Substitutions in a nanobody against S-adenosyl-L-homocysteine hydrolase

The target is S-adenosyl-L-homocysteine hydrolase from Erythrobacteraceae, possibly a single domain of it: MAMLVGAAVPVHAASDYSSAEKLRKLDIMLMVTALRCRHGSQNFQRDYEKFSAAHNVTMQGAAKTLQASYATKAGAKGARRQLDTISVGMANRYGQGHPWLECAELKQVTQNLAADRDSSRLLAAADELLANSRPAKFAMKR

The starting nanobody, numbered sequentially rather than by an antibody scheme, is: QVQLQESGGGLVQAGGSLRLSCAASGNILGFIRIGWYRQAPGKEREFVAAIRILGKTKYADSVKGRFTISRDNAKNTVYLQMNSLKPEDTAVYYCASLTLNYWGQGTQVTVSS

Co-folded model of the target and the binder:
């Protein structure tokens, strides 16, 4: 009954990211920052490859969910544009480095995520790693 | 989905020690920045200590030298070792993921004179 409406509740979350979008953004952020960090003592390209292999099914599922969700409203070509928009935005945001994580920290995070097959932990990791800011009253001083 | 559970609070005499624990159900990998906060009756909640994934720490001035925050990644747990406790440390202590605004239920610490 609710599924018959195709209630795109996840796609209607205008003030919130869907789980699939968060997982896609996490993957891209790790890939982009791994490329950024590859020329130093904290290169984690191999760790990103292990992460990608360990969570391949989950990440492919997220990509398919996003494709289908966007295609419902915008057709296949429109869905491609939306996915490209996400990729470009993430590259712009993280291409010069993560705003508050160093390469050493990203390396350890990537190693931990690669070792952990529990996909529910990926969503919490995405929320933490993709956050721009924290409440000013409780923010940790740099 | 992520739940934080504090433990280790209690009644202790001034000068004593307590160790608080913050266990995360299902999320060690999302605790890049986790911290302890406290709220005394009639006061605003205040920062106590925080730790990052590689062990970098920050402390409020009022607890430096007395409190130590640490983490055990294998146990998905963050600790707050509280030494040389004073009556002014009496408060409900909360564990939080600062970025995610996830909070534990709080644990009472009462320091008697």
């Amino acid at each position: 009954m609710a599924m018959l409406v195709g209630a795109a509740v996840p796609v209607h979350a205008a003030s919130d990211y869907s789980s699939a979008e968060k997982l896609r953004k996490l993957d891209i952020m790790l890939m982009v920052t791994a490329l950024r960090c590859r020329h130093g003592s904290q290169n984690f390209q191999r760790d990103y490859e292990k992460f990608s292999a360990a969570h391949n099914v989950t990440m492919q599922g997220a990509a398919k969910t996003l494709q289908a969700s966007y295609a419902t409203k915008a057709g296949a070509k429109g869905a491609r544009r939306q996915l490209d928009t996400i990729s470009v935005g993430m590259a712009n945001r993280y291409g010069q480095g993560h705003p508050w994580l160093e390469c050493a920290e990203l390396k350890q995070v990537t190693q931990n995520l690669a070792a952990d097959r529990d996909s529910s932990r990926l969503l919490a990791a995405a929320d933490e790693l993709l956050a721009n800011s924290r409440p000013a009253k409780f923010a940790m001083k740099r | 989905q992520v739940q934080l559970q504090e433990s280790g609070g209690g009644l202790v005499q001034a000068g004593g020690s307590l160790r608080l624990s913050c266990a995360a159900s299902g999320n060690i990998l999302g605790f890049i920045r986790i911290g302890w906060y406290r709220q005394a009756p009639g006061k605003e909640r205040e920062f106590v200590a925080a730790i990052r994934i590689l062990g970098k720490t920050k402390y409020a001035d009022s607890v430096k030298g007395r409190f130590t925050i640490s983490r055990d990644n294998a146990k998905n747990t963050v600790y707050l070792q509280m030494n040389s406790l004073k009556p002014e440390d009496t408060a409900v202590y909360y564990c939080a993921s600062l970025t995610l605004n996830y909070w534990g239920q709080g644990t009472q610490v009462t320091v008697s004179s």

All complexes here are computed models, so every binding outcome is a prediction rather than a measurement.

The predicted verdict on histidine in place of Leu98 is improved binding. This CDR3 leucine only grazes target Arg134, Pro135 and Phe138, whereas histidine packs against target Trp100. Pairing the rings probably outweighs the loss of a backbone hydrogen bond between binder Arg33 and target Glu128. The mutant becomes the incumbent, the best design so far.

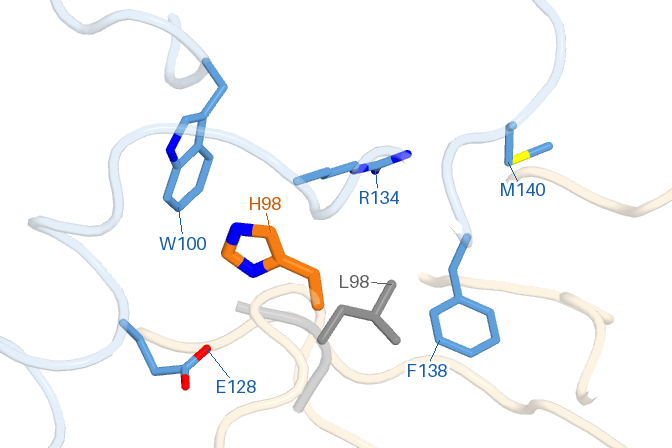
Histidine (orange) replaces Leu98 (gray) near target Trp100, Glu128 and Phe138 (blue). Each close-up shows one of several predicted models, with close polar atoms joined by dashes; some don't hold up in repeat predictions, and the text doesn't count them.

Glutamate in place of Arg33 is predicted to be neutral. CDR1 gives up arginine's packing on target Trp100, but binder Ile32 gains target Val109 and Leu129, and binder Leu29 gains a backbone hydrogen bond to target Asn112. These may compensate. The incumbent stays.

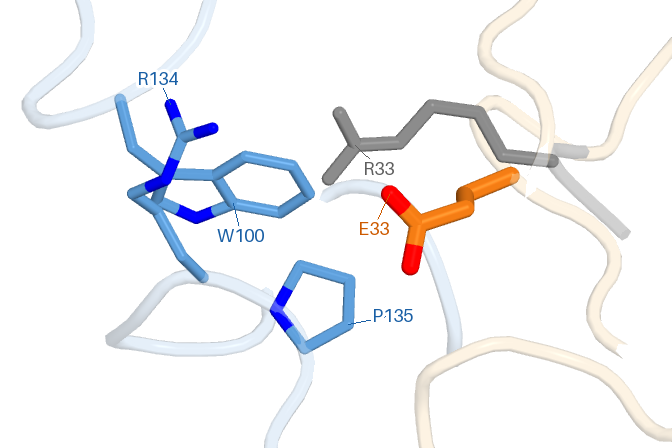
Glutamate replaces Arg33, with target Trp100, Arg134 and Pro135.

When it comes to proline in place of Leu54 with phenylalanine in place of Leu100, predicted binding gets much worse. In the incumbent, CDR2's Leu54 rests on target Ala104, Glu105 and Gln108, and CDR3's Leu100 on target Pro135 and Phe138. The mutant has no reliable docked arrangement. Proline may constrain its loop, but either substitution could be responsible.

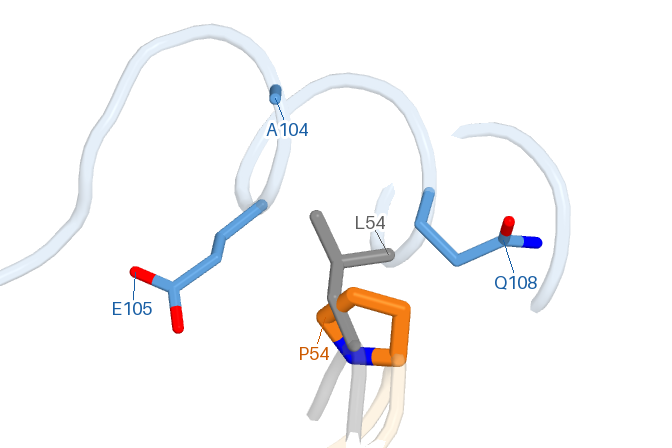
Proline replaces Leu54, overlaid on the earlier pose beside target Ala104, Glu105 and Gln108.

As far as predicted binding goes, alanine in place of Gly30 is highly detrimental. The glycine's backbone, in CDR1, hydrogen-bonds to target Asn112, while the mutant cannot be placed with confidence. Alanine restricts backbone angles more than glycine does, but the contacts do not establish a cause.

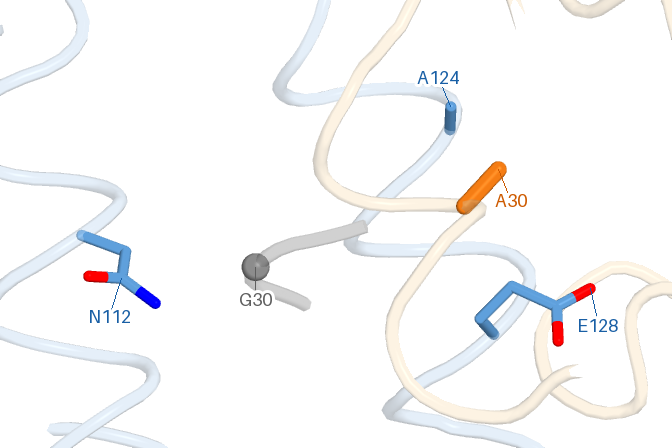
Alanine replaces Gly30, overlaid on the earlier pose with target Asn112, Ala124 and Glu128.

For leucine in place of Ile53, the prediction is reduced binding. This CDR2 isoleucine lies against Gln108 and Val109 on a target helix, and leucine keeps only Gln108. Branching closer to the backbone apparently suits the hydrophobic spot at Val109.

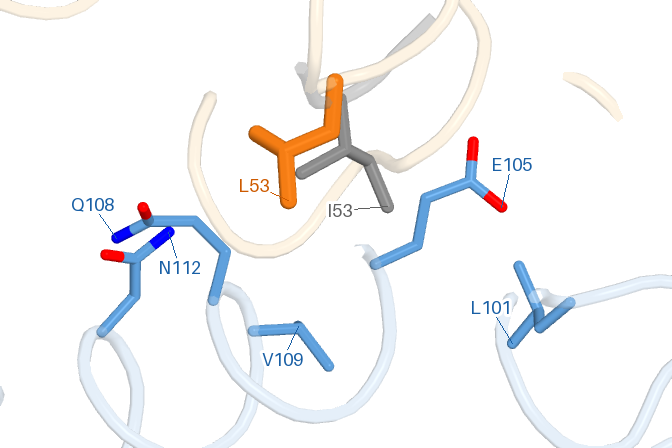
Leucine replaces Ile53 near target Glu105, Gln108 and Val109.

The predicted verdict on aspartate in place of Ile32 is sharply reduced binding. The CDR1 isoleucine packs against target Glu128, and the mutant yields no dependable complex. Trading a hydrophobic side chain for a negative charge beside another carboxylate is the likely problem.

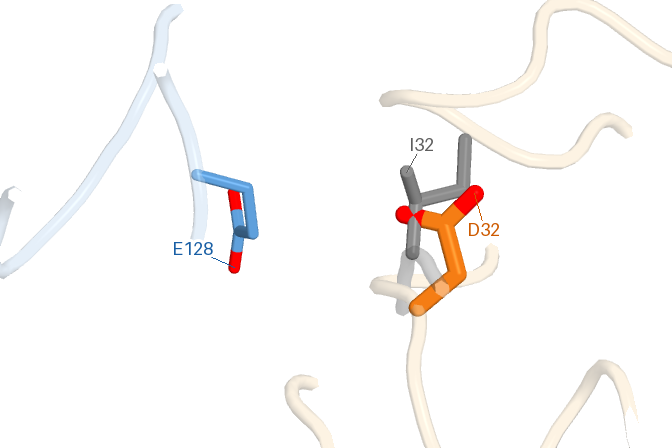
Aspartate replaces Ile32, with target Glu128.

Phenylalanine in place of Leu54 comes out as a large predicted loss. Leucine fits against target Ala104, Glu105 and Gln108, but with the aromatic ring no trustworthy pose emerges. Both side chains are hydrophobic, which suggests that shape matters at this CDR2 position.

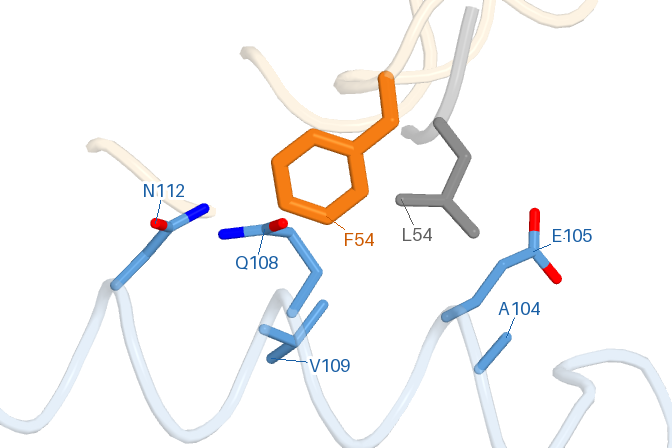
Phenylalanine replaces Leu54, overlaid on the earlier pose near target Ala104, Glu105 and Gln108.

With tryptophan in place of Phe31, predicted binding stays about where it was. The larger CDR1 ring keeps target Val109, Leu113, Ala124 and Ala125 and adds Glu128, while framework Phe47 loses target Met140. This hydrophobic patch seems to accept extra bulk without rewarding it. The incumbent is retained.

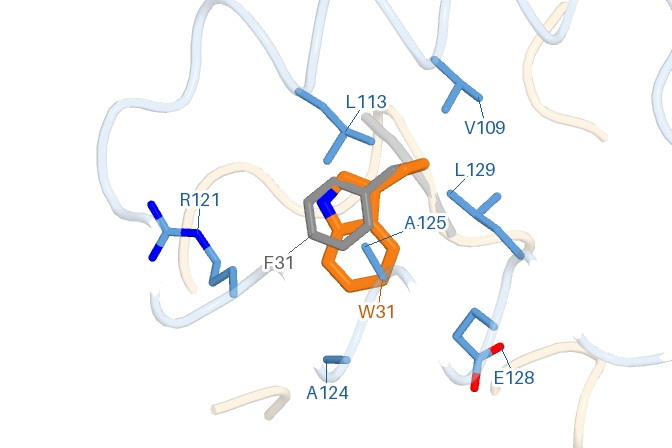
Tryptophan replaces Phe31 among target Val109, Leu113, Ala124, Ala125 and Glu128.

For predicted binding, serine in place of Thr99, glycine in place of Leu100 and arginine in place of Asn101 are together beneficial. In CDR3, serine keeps threonine's hydrogen bond to target Glu128 and adds a backbone one. Glycine surrenders the packing on target Pro135 and Phe138. Where asparagine scarcely reached target Asp127, arginine forms a salt bridge, despite the nearby positive charge of target Lys22. Binder His98 also gains a hydrogen bond to target Trp100. Polar pairing seems to suit this acidic stretch, though no substitution can be credited separately. This mutant is the new incumbent.

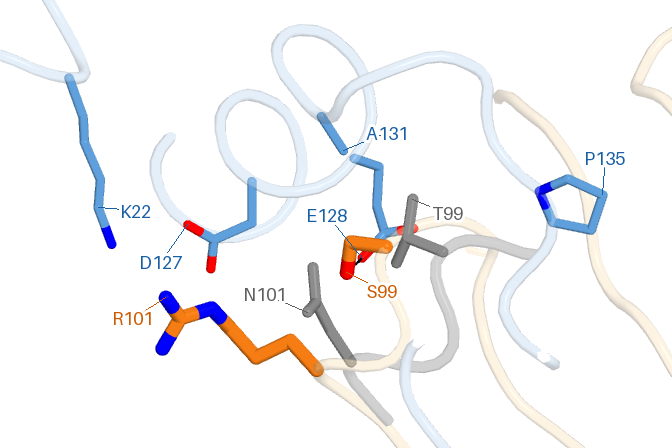
Serine replaces Thr99 and arginine replaces Asn101 near target Lys22, Asp127 and Glu128.

The predicted call on serine in place of Leu29 is little change. The leucine has no stable partner, and serine just brushes target Leu113. Elsewhere in CDR1, Gly30 loses its bond to target Asn112, Asn27 gains target Arg121, and Ile32 trades target Glu128 for Trp100 and Val109. The exchanges appear to cancel, and the incumbent stands.

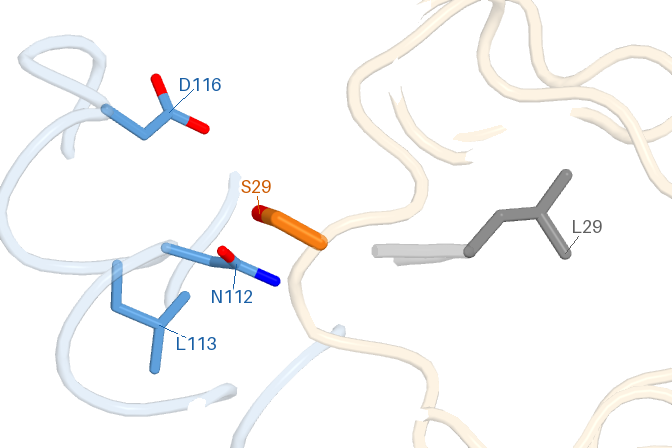
Serine replaces Leu29 near target Asn112, Leu113 and Asp116, with the old binder overlaid on the new pose.

The predicted verdict on serine in place of Leu29, alanine in place of Gly30 and glutamate in place of Arg33 is reduced binding. The backbone bond to target Asn112 passes from position 30 to 29, and Glu33 forms a salt bridge with target Arg134 instead of packing on Trp100. The pose shifts, and binder His98 loses its hydrogen bond to target Trp100. New CDR1 contacts may thus come at CDR3's expense.

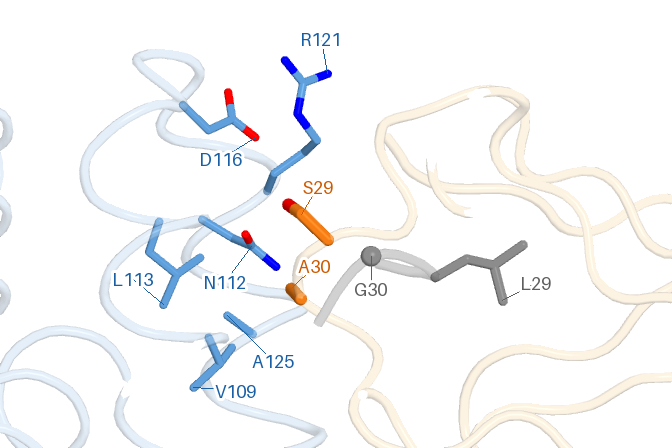
Serine and alanine replace Leu29 and Gly30 near target Val109, Asn112 and Leu113, with the old binder overlaid on the new pose.

Isoleucine in place of Leu54 with phenylalanine in place of Gly100 registers a large predicted loss. Isoleucine keeps target Ala104 and Glu105 but misses Gln108. Phenylalanine reaches target Phe138, which glycine did not, yet binder Ile53 loses target Glu105 and binder His98 loses its bond to target Trp100. Both loops seem less well seated, and blame cannot be divided.

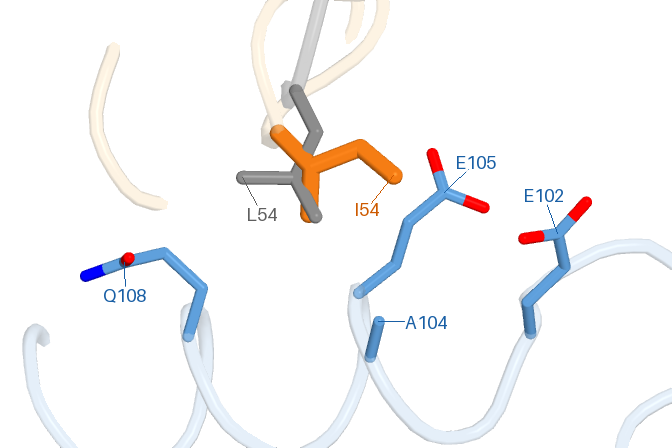
Isoleucine replaces Leu54 beside target Ala104, Glu105 and Gln108.

When it comes to valine in place of Phe31 with arginine in place of Ser99, predicted binding gets far worse. Valine retains target Leu113 and adds Ala125. Arginine stretches along the target loop from Ala131 to Arg134, bonding to its backbone, but forfeits serine's hydrogen bonds to Glu128. The pose moves, and binder His98 leaves target Trp100. The added contacts probably cannot replace those anchors, although neither substitution is tested alone.

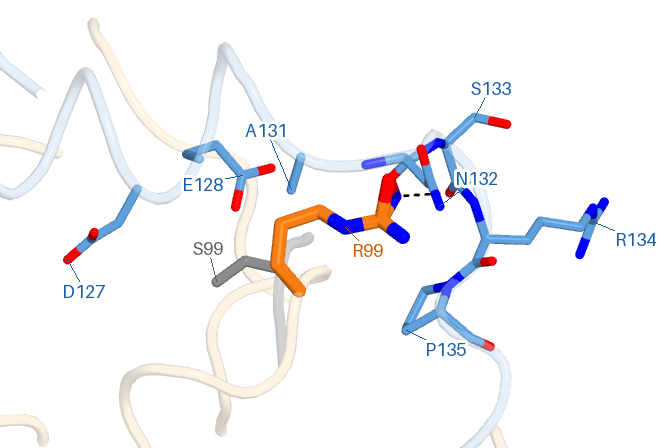
Arginine replaces Ser99 near target Glu128, Ala131, Asn132, Ser133 and Arg134.

As far as predicted binding goes, alanine in place of Gly30 is neutral on the present incumbent. The backbone bond to target Asn112 disappears, while binder Ile32 gains target Trp100 and binder Arg33 gains target Pro135. The same substitution was very costly earlier, so the remodeled CDR3 may make CDR1 more forgiving. It is not kept.

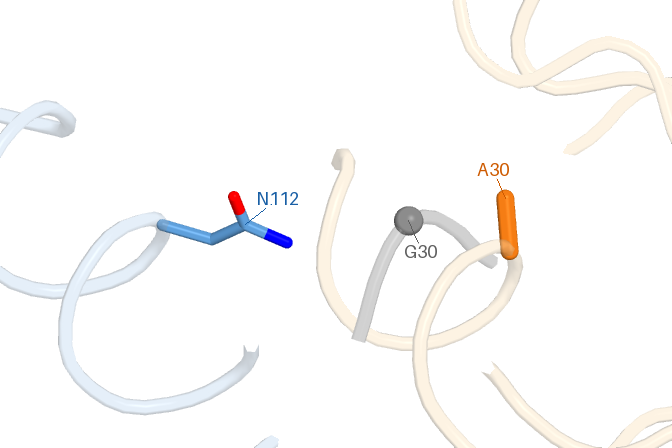
Alanine replaces Gly30 beside target Asn112.

For serine in place of Leu29 with asparagine in place of Lys58, the prediction is enhanced binding. Serine touches the target only lightly, and position 58, in CDR2, has no lasting contact before or after. CDR1 resettles, with Asn27 meeting target Arg121 and Ile32 leaving target Glu128 for Trp100 and Leu101. Serine alone was neutral, which points to Asn58 or the combination, but the contacts do not explain the gain. The mutant becomes the incumbent.

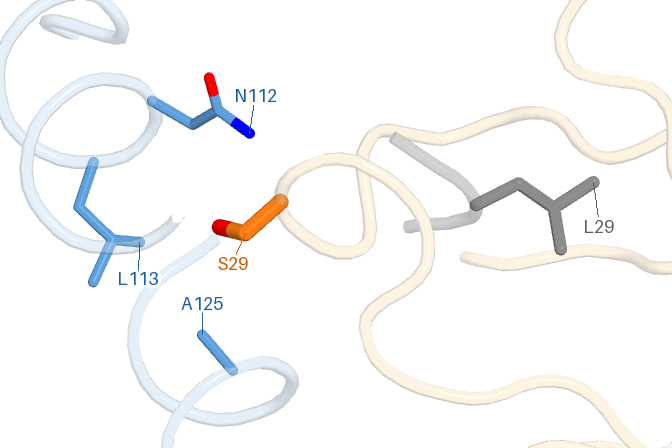
Serine replaces Leu29 near target Asn112, Leu113 and Ala125, with the old binder overlaid on the new pose.

The predicted verdict on aspartate in place of Arg101 is reduced binding. CDR3's salt bridge to target Asp127 gives way to neighboring negative charges, which probably repel. Binder Lys56 also loses its salt bridge to target Glu102, and binder His98 its hydrogen bond to target Trp100. A new bond from binder Ser29 to target Asp116 does not make up the difference.

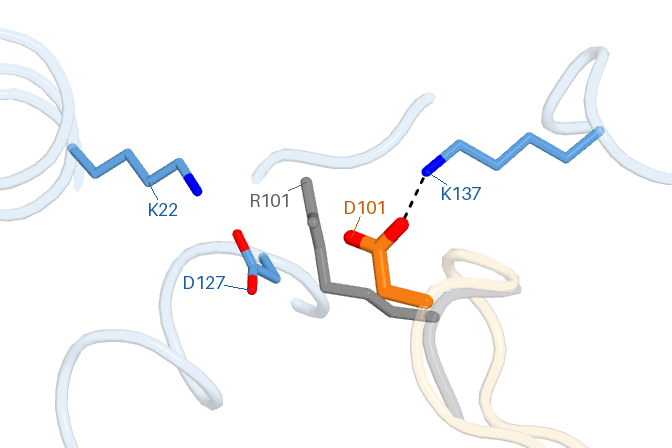
Aspartate replaces Arg101 near target Lys22, Asp127 and Lys137.

The incumbent, carrying Ser29, Asn58, His98, Ser99, Gly100 and Arg101, is the best design overall. Its modeled interface is confident, and it is predicted to bind far better than the starting nanobody: QVQLQESGGGLVQAGGSLRLSCAASGNISGFIRIGWYRQAPGKEREFVAAIRILGKTNYADSVKGRFTISRDNAKNTVYLQMNSLKPEDTAVYYCASHSGRYWGQGTQVTVSS

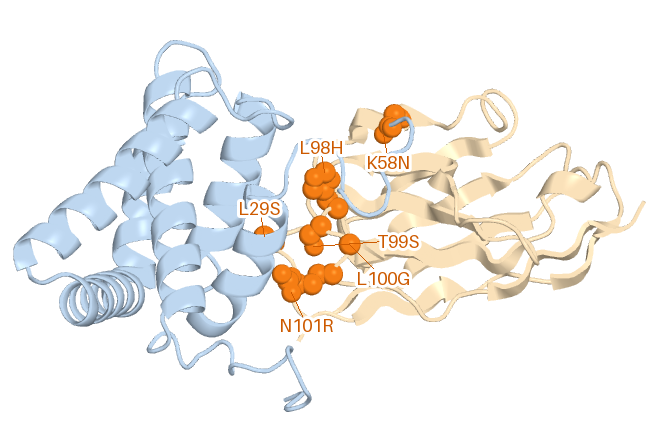
The final complex shows the target in pale blue, the binder in pale orange and the substituted side chains as orange spheres.

Against this target, the predictions favor a CDR3 that combines ring packing with polar pairing: histidine at 98 against target Trp100, a small hydroxyl side chain at 99 for target Glu128, and a positive charge at 101 for target Asp127. In CDR2 they favor Ile53 and Leu54, shaped to the target helix from Ala104 to Val109, with Arg52 and Lys56 pairing with target Glu105 and Glu102. In CDR1, a hydrophobic residue at 32 covers target Trp100, Leu101, Val109 and Leu129, while framework Tyr37 and Trp103 rest on target Phe138.

The predictions argue against aspartate at binder positions 32 and 101, against reshaping the side chains at 53 and 54, and against new contacts that cost His98 its hydrogen bond to target Trp100.